# Supplementary Note: Sequential mutation of a 66-residue minibinder against CdiI C-terminal domain-containing protein

The target was the CdiI C-terminal domain-containing protein from Gammaproteobacteria.

Target sequence: MYKFNLTENGMGSIQIDDFKEFFESDLSYWSKEMYEAHWLKASEEVEAGNSVSFITSITEPDSSNFIRSWSCYSINGELIFQERILFLDDLESSFNLKEPHKNIESYESVSEDGDKISEWLTRA

Starting binder, the first parent sequence: MKALKEGRKFLKEAKRLGSMPKDVIKLFVKKVKEKYAAYIAEHPEEAEALAKEYAEFLEEGEELLQ

Computed backbone of the complex, before any changes:
Amino acid sequence: MYKFNLTENGMGSIQIDDFKEFFESDLSYWSKEMYEAHWLKASEEVEAGNSVSFITSITEPDSSNFIRSWSCYSINGELIFQERILFLDDLESSFNLKEPHKNIESYESVSEDGDKISEWLTRA
Amino acid sequence: MKALKEGRKFLKEAKRLGSMPKDVIKLFVKKVKEKYAAYIAEHPEEAEALAKEYAEFLEEGEELLQ
Repeated sequence: MYKFNLTENGMGSIQIDDFKEFFESDLSYWSKEMYEAHWLKASEEVEAGNSVSFITSITEPDSSNFIRSWSCYSINGELIFQERILFLDDLESSFNLKEPHKNIESYESVSEDGDKISEWLTRA
Repeated sequence: MKALKEGRKFLKEAKRLGSMPKDVIKLFVKKVKEKYAAYIAEHPEEAEALAKEYAEFLEEGEELLQ
């Protein structure tokens, strides 16, 4: 199981089975309700078998260098979570504000330098 | 250089929260270093003005990666 939570002051958390990590969501661009609506839609897409990005902190993309997210890859009946920082000038296309869950990079378990990427698994 | 200011804010959050995996921090620091190098290659006249802020970013990253 996994769950995202956010408080009124922008302190967020992700839980994946027994793992829990906190994050700070910037509330200057998206409201708490906007993050929660995005997480609900992204979760619906995961239920449909799609890999998604869960955006955890965003400011206006045209004036931002990076956006904070957790990628969720749906592979062979498992969900693989990786914490990602999306550098906006590295995206092949513009950041998709209408469907923020689609701003996901290809799955990789090892970085370009050969380092293992931290990831957490749960069942779909 | 806005990426450097944003990068330092990110590292301060990581230090404050204390739970971020070191490989995530390492990849972030590497990416900011790459963007700084590319920026300075195109703006060599700014290198002296940014040197202190960049050195502080590197020190802050090193502290988290110990």

All structures and outcomes described here came from computation; none was measured in an experiment.

## 1. E to W at position 13 with L to F at position 17

We would call E to W at position 13 with L to F at position 17 a predicted loser for binding the target, by a plain margin. Both residues lie on the binder's first helix. In the parent sequence, E13 formed a salt bridge with target R68 and packed against target E24, despite the like charge there. W13 spread over target F22, F23, E24 and R68 and hydrogen-bonded to E24, while F17 kept contact with target M11. Binder R16 lost its salt bridge with target E24. The added aromatic surface probably did not repay the lost charge pairing, though the two mutations were not separated. The parent sequence was retained.

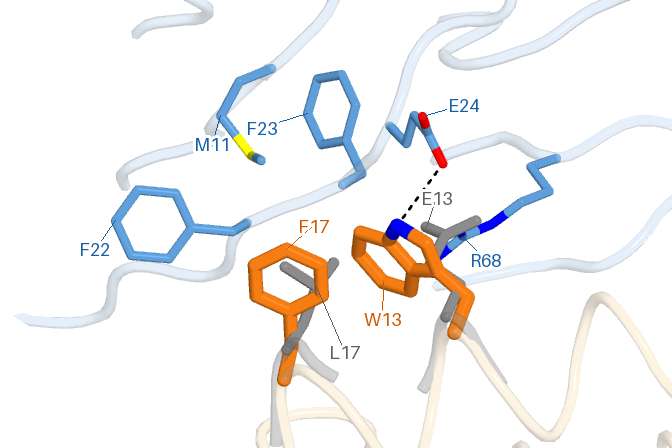
Close-up of E to W at position 13 and L to F at position 17, with the old side chains in gray, the new ones in orange and target residues M11, F22, F23, E24 and R68 in blue. These views use one predicted model apiece and draw its polar contacts as dashes; some don't hold up in repeat predictions, and the text doesn't count them.

## 2. K to N at position 35

The takeaway for K to N at position 35 was that predicted binding deteriorated plainly. K35, on the binder's second helix, packed on target F87 and formed salt bridges with target D89 and D90. N35 made only slight contact with F87 and no salt bridge. Asparagine is shorter and uncharged, so it probably could not replace lysine beside two acidic residues. The parent sequence stayed as it was.

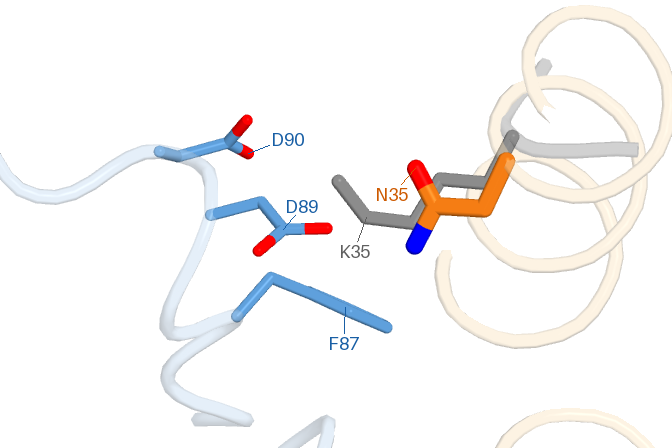
Close-up of K to N at position 35, with target residues F87, D89 and D90.

## 3. E to R at position 13 with F to Y at position 28

Against the parent sequence, the variant with E to R at position 13 and F to Y at position 28 lost heavily on predicted affinity. E13 had paired with target R68, and F28, on the second helix, had packed against target F66, I85 and F87. Neither new side chain was placed reliably in the model, so the contacts cannot explain the result. One plausible factor is that arginine put a positive charge near R68. The two effects could not be told apart, and neither mutation was kept.

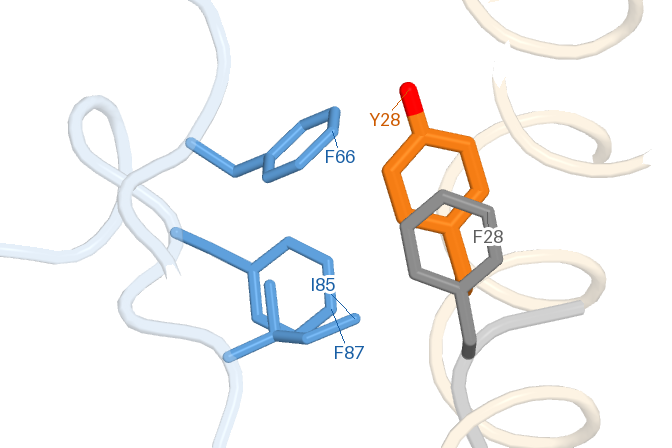
Close-up of F to Y at position 28, with target residues F66, I85 and F87.

## 4. E to K at position 13

Where E to K was made at position 13, the binder's predicted affinity slipped by a large margin. This variant tested the position alone. The parent's E13 formed a salt bridge with target R68 and a hydrogen bond to the backbone of target E24. K13 kept only marginal contact with E24. The reversed charge could no longer pair with R68, which is the likeliest reason for the drop. The parent sequence was again retained.

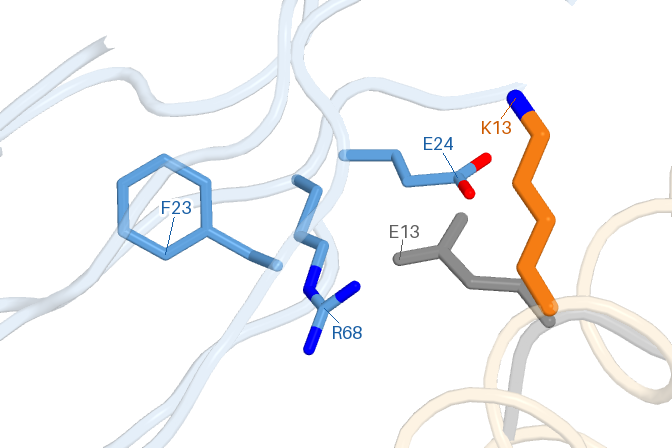
Close-up of E to K at position 13, with target residues F23, E24 and R68.

## 5. P to G at position 21

We would call P to G at position 21 a predicted loser for binding the target, again by a plain margin. P21 sits in the loop between the binder's first two helices, where it packed on target S118 and W120. G21 made no lasting contact with the target. Elsewhere, binder K35 lost its salt bridge with target D90. Glycine has no side chain to cover W120, which probably contributed. The mutation was not carried forward.

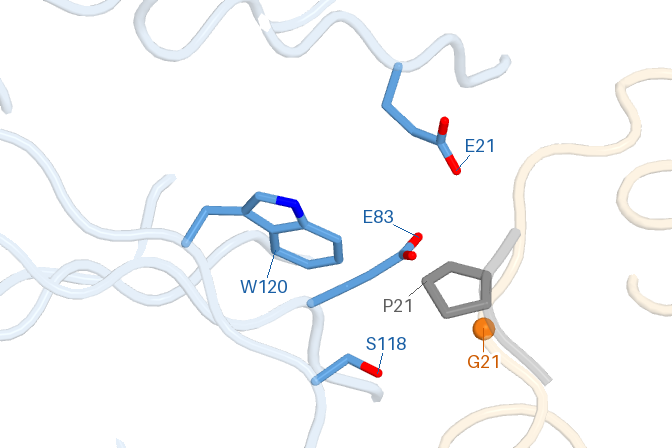
Close-up of P to G at position 21, with target residues E21, E83, S118 and W120.

## 6. K to R at position 30

The takeaway for K to R at position 30 was that predicted binding held steady. K30, on the second helix, formed a salt bridge with target D113. R30 kept that bridge and added one with target E112, while binder V32 lost its packing on target F87. Both side chains are positively charged and suit this acidic patch, which may be why the exchange made little difference. The parent sequence kept its lysine.

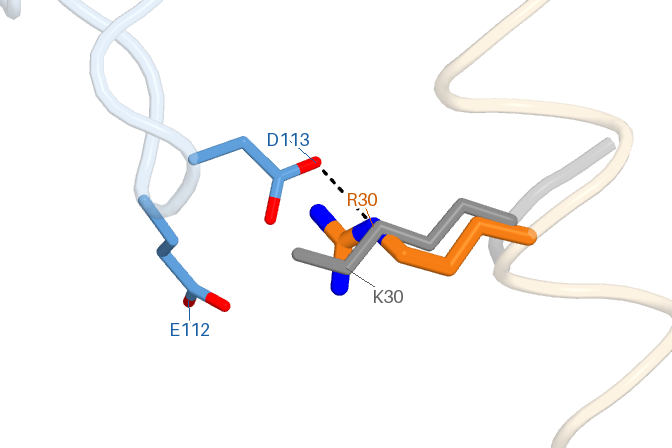
Close-up of K to R at position 30, with target residues E112 and D113.

## 7. G to A at position 7

Against the parent sequence, the variant with G to A at position 7 won on predicted affinity, by a plain margin. Position 7 lies on the first helix, and both G7 and A7 only grazed target F66, so local contact does not account for the gain. Farther along, binder S19 now packed on target E21, and the backbone of M20 hydrogen-bonded to E21. Alanine generally favors helix more than glycine does, which may have helped. A7 was carried forward into a new parent sequence.

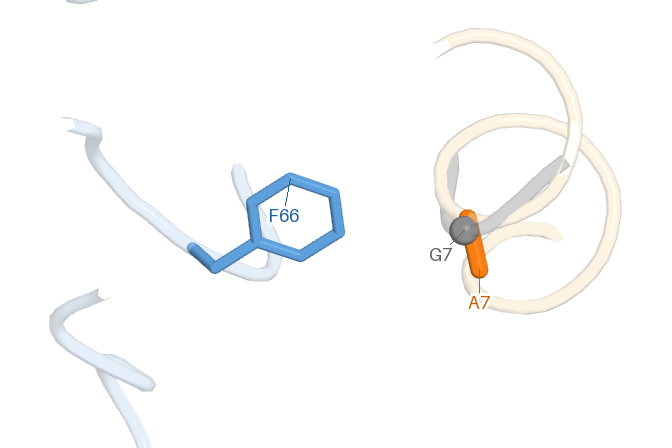
Close-up of G to A at position 7, with target residue F66.

## 8. E to M at position 6

Where E to M was made at position 6, the binder's predicted affinity slipped by a large margin. E6, on the first helix, hydrogen-bonded to both the backbone and the side chain of target N65, and packed on N65 and F66. M6 kept only the packing on F66. Methionine's nonpolar side chain cannot replace those hydrogen bonds, the probable cause of the loss. E6 was retained.

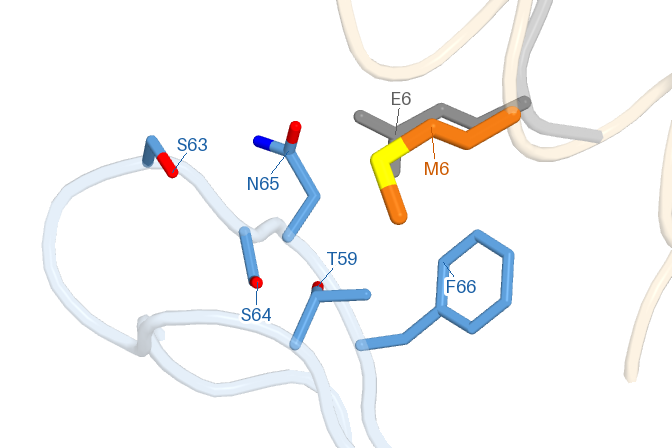
Close-up of E to M at position 6, with target residues including S63, S64, N65 and F66.

## 9. E to R at position 13 with K to A at position 35

We would call E to R at position 13 with K to A at position 35 a predicted loser for binding the target, by a large margin. R13 formed a salt bridge with target E24, but the parent's bridge from E13 to target R68 was gone. A35 had no lasting contact with the target, where K35 had bridged D89 and D90. Binder E6 also lost part of its hold on target N65. Loss of charge pairing at both positions may explain the drop, but the shares cannot be divided. The parent sequence, with A7, was unchanged.

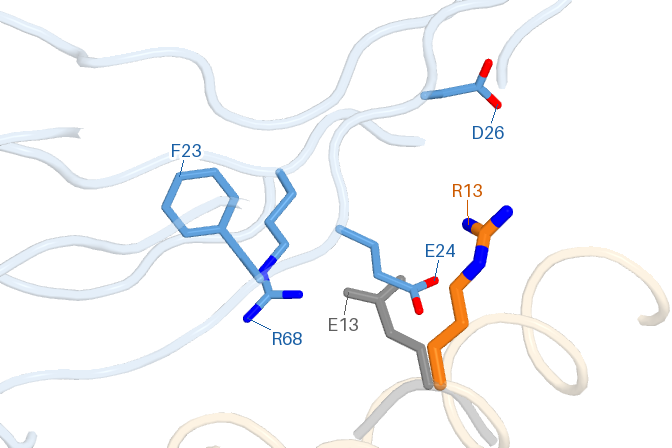
Close-up of E to R at position 13, with target residues F23, E24, D26 and R68.

## 10. D to L at position 23

The takeaway for D to L at position 23 was that predicted binding deteriorated sharply. D23, near the start of the second helix, hydrogen-bonded to the backbone and side chain of target S118 and packed on I117 and S118. L23 packed on target D115 and I117 but formed no hydrogen bond. A nonpolar side chain could not satisfy the polar S118, which probably outweighed the new packing. D23 was kept.

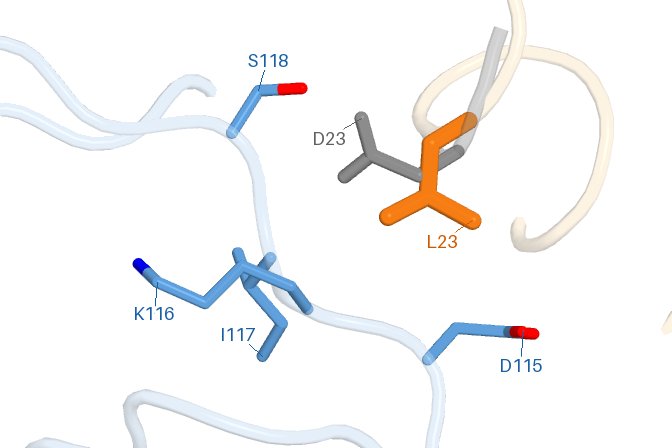
Close-up of D to L at position 23, with target residues D115, K116, I117 and S118.

## 11. L to Y at position 17 with P to Y at position 21

Against the parent sequence, the variant with L to Y at position 17 and P to Y at position 21 lost heavily on predicted affinity. Y17 kept packing on target M11 and gained E24, but lost F22 and F23. Y21 kept target S118 and W120 and added F19. The reduced contact between position 17 and the target's phenylalanines may have mattered, but the contacts offer no full explanation and the mutations were not separated. Neither was retained.

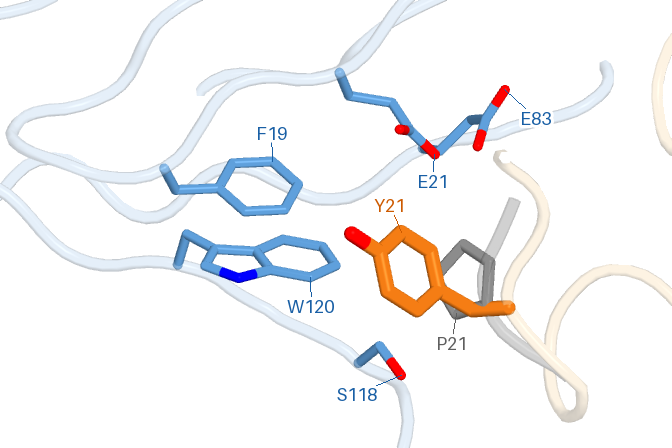
Close-up of P to Y at position 21, with target residues F19, E21, E83, S118 and W120.

## 12. E to A at position 13 with K to F at position 35

Where E to A was made at position 13 and K to F at position 35, the binder's predicted affinity slipped by a large margin. A13 touched target E24 only lightly and could not pair with target R68. F35 skimmed target D89, with none of the parent's packing on F87 or its salt bridges to D89 and D90. Both mutations removed a charge that had faced an opposite one, a likely reason for the joint result. The parent sequence stood.

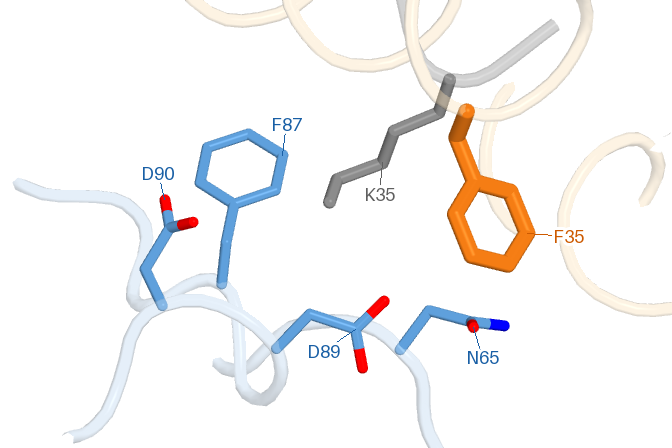
Close-up of K to F at position 35, with target residues N65, F87, D89 and D90.

## 13. F to S at position 10 with P to K at position 21

We would call F to S at position 10 with P to K at position 21 neutral for predicted binding to the target. F10, on the first helix, packed on target F66, R68 and I85; the small, polar S10 made only faint contact with F66 and R68. K21 retained the packing on S118 and W120. That retained contact may have helped, but the contacts do not show how the loss at position 10 was offset. Neither mutation was carried forward.

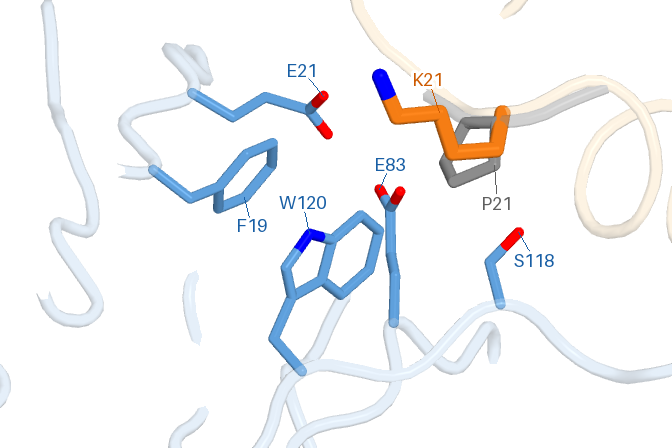
Close-up of P to K at position 21, with target residues F19, E21, E83, S118 and W120.

## 14. E to Y at position 13 with F to V at position 28

The takeaway for E to Y at position 13 with F to V at position 28 was that predicted binding deteriorated sharply. The parent's E13 paired with target R68, while F28 packed on target F66, I85 and F87. The model gave no trustworthy placement for Y13 or V28, so new contacts cannot be compared. Tyrosine lacks glutamate's negative charge, and valine is smaller than phenylalanine; either change could have contributed. The parent sequence was retained.

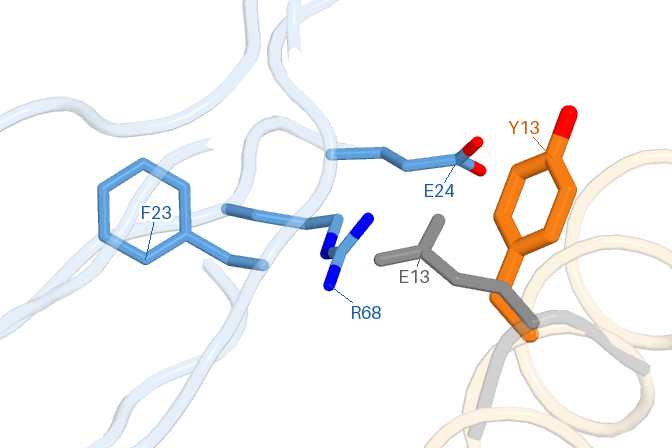
Close-up of E to Y at position 13, with target residues F23, E24 and R68.

## 15. A to V at position 7

Against the parent sequence, the variant with A to V at position 7 tied on predicted affinity. V7 packed on target F66, which A7 had only grazed. In exchange, binder K2 lost its hydrogen bond to the backbone of target S63, and binder A3 lost its packing on N65. The larger side chain's gain was probably balanced by these losses nearby. The parent sequence kept A7.

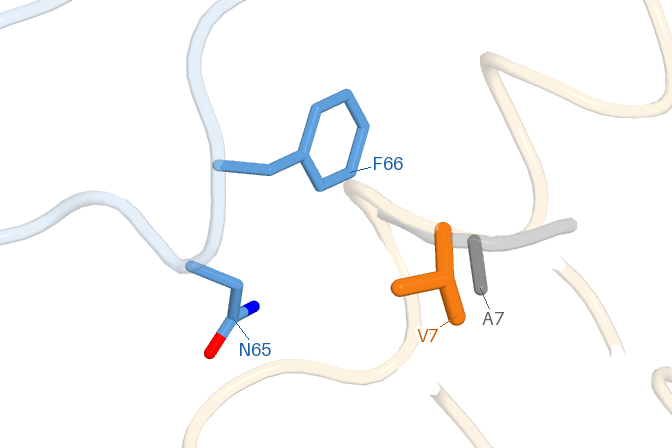
Close-up of A to V at position 7, with target residues N65 and F66.

## 16. K to M at position 31

Where K to M was made at position 31, the binder's predicted affinity slipped plainly. K31, on the second helix, packed on target F87 and formed a salt bridge with target D90. M31 kept the packing but, being uncharged, could not form the bridge. That missing charge pair is the likeliest reason for the decline. K31 was retained.

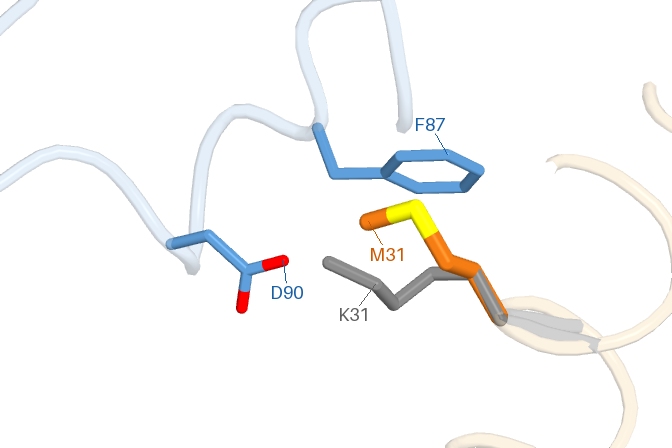
Close-up of K to M at position 31, with target residues F87 and D90.

## 17. A to L at position 3

We would call A to L at position 3 a predicted winner for binding the target, by a plain margin. Position 3 is near the start of the first helix, where A3 packed on target N65. L3 kept that contact and reached target F66 as well. The larger nonpolar side chain probably gained from covering the aromatic F66. The backbone hydrogen bond from binder M20 to target E21 was lost, yet the prediction still improved. L3 joined A7 in the new parent sequence.

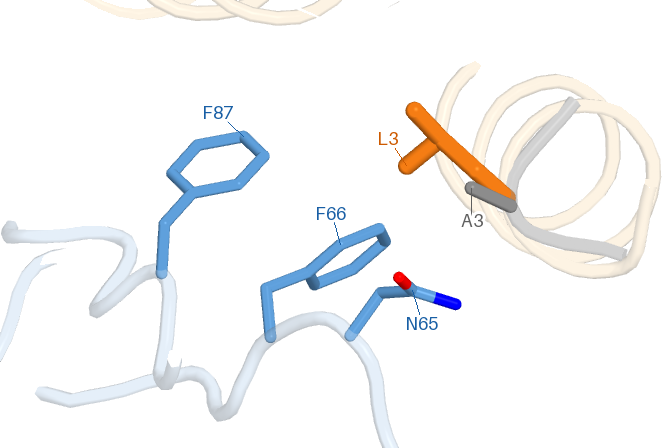
Close-up of A to L at position 3, with target residues N65, F66 and F87.

## 18. F to L at position 10 with L to N at position 17

The takeaway for F to L at position 10 with L to N at position 17 was that predicted binding improved plainly. L10 packed on target F66 and I85, as F10 had, and also on R68. L17 had packed on target M11 and F23; N17 instead packed on F22 and hydrogen-bonded to E24. Binder M20 regained its backbone hydrogen bond to target E21 and packed on I85. A polar side chain beside E24 may have helped, but the mutations were not tested apart. Both were carried forward.

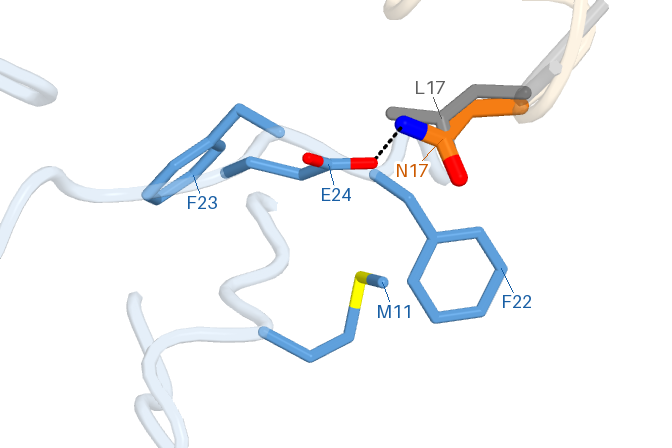
Close-up of L to N at position 17, with target residues M11, F22, F23 and E24.

## Final design

The last parent sequence was the overall best, predicted to bind far better than the starting design. It combined A to L at position 3, G to A at position 7, F to L at position 10 and L to N at position 17.

Final binder sequence: MKLLKEARKLLKEAKRNGSMPKDVIKLFVKKVKEKYAAYIAEHPEEAEALAKEYAEFLEEGEELLQ

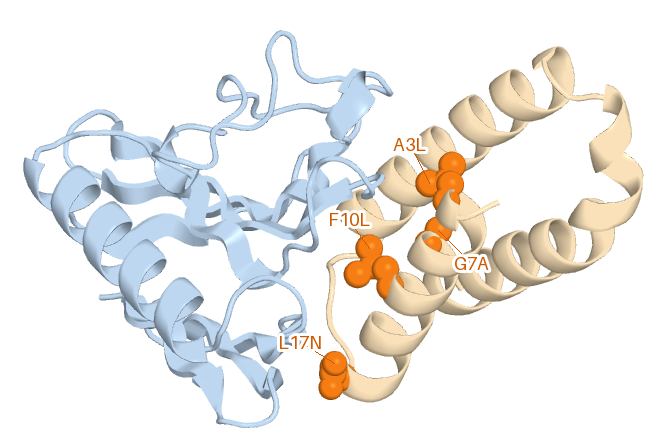
The whole final complex, with the target in pale blue, the binder in pale orange and the side chains that differ from the start as orange spheres.

## What this target wants from a binder

The predictions favor a binder that matches the target's charges around a nonpolar center. On the first helix, they favor glutamate at position 6, for target N65, and at position 13, for target R68. Every replacement tried at 13 fared worse, although only lysine was tested there alone. On the second helix, they favor aspartate at position 23, for target S118, and lysine at positions 31 and 35, for the acidic D89 and D90. Position 30 appears to need a positive charge near D113, with lysine and arginine predicted equivalent.

Nonpolar side chains are favored where they meet target F66, I85 and F87. Leucine at position 3 has the clearest support. Leucine at 10 and asparagine at 17 improved the prediction only as a pair, and serine at 10 was tolerated alongside lysine at 21. Phenylalanine at 28 remains the better-supported choice, but its replacements were always tested with changes at 13. Alanine at position 7 was predicted better than glycine and equal to valine.

At position 21, the predictions favor a side chain that covers W120 over glycine, though tyrosine's part in a poor pair is unresolved. The main things to avoid are removing charges that pair with the target and trading hydrogen bonds for nonpolar bulk. The backbone hydrogen bond from M20 to E21 is a weak guide by itself, since one improved variant lacked it.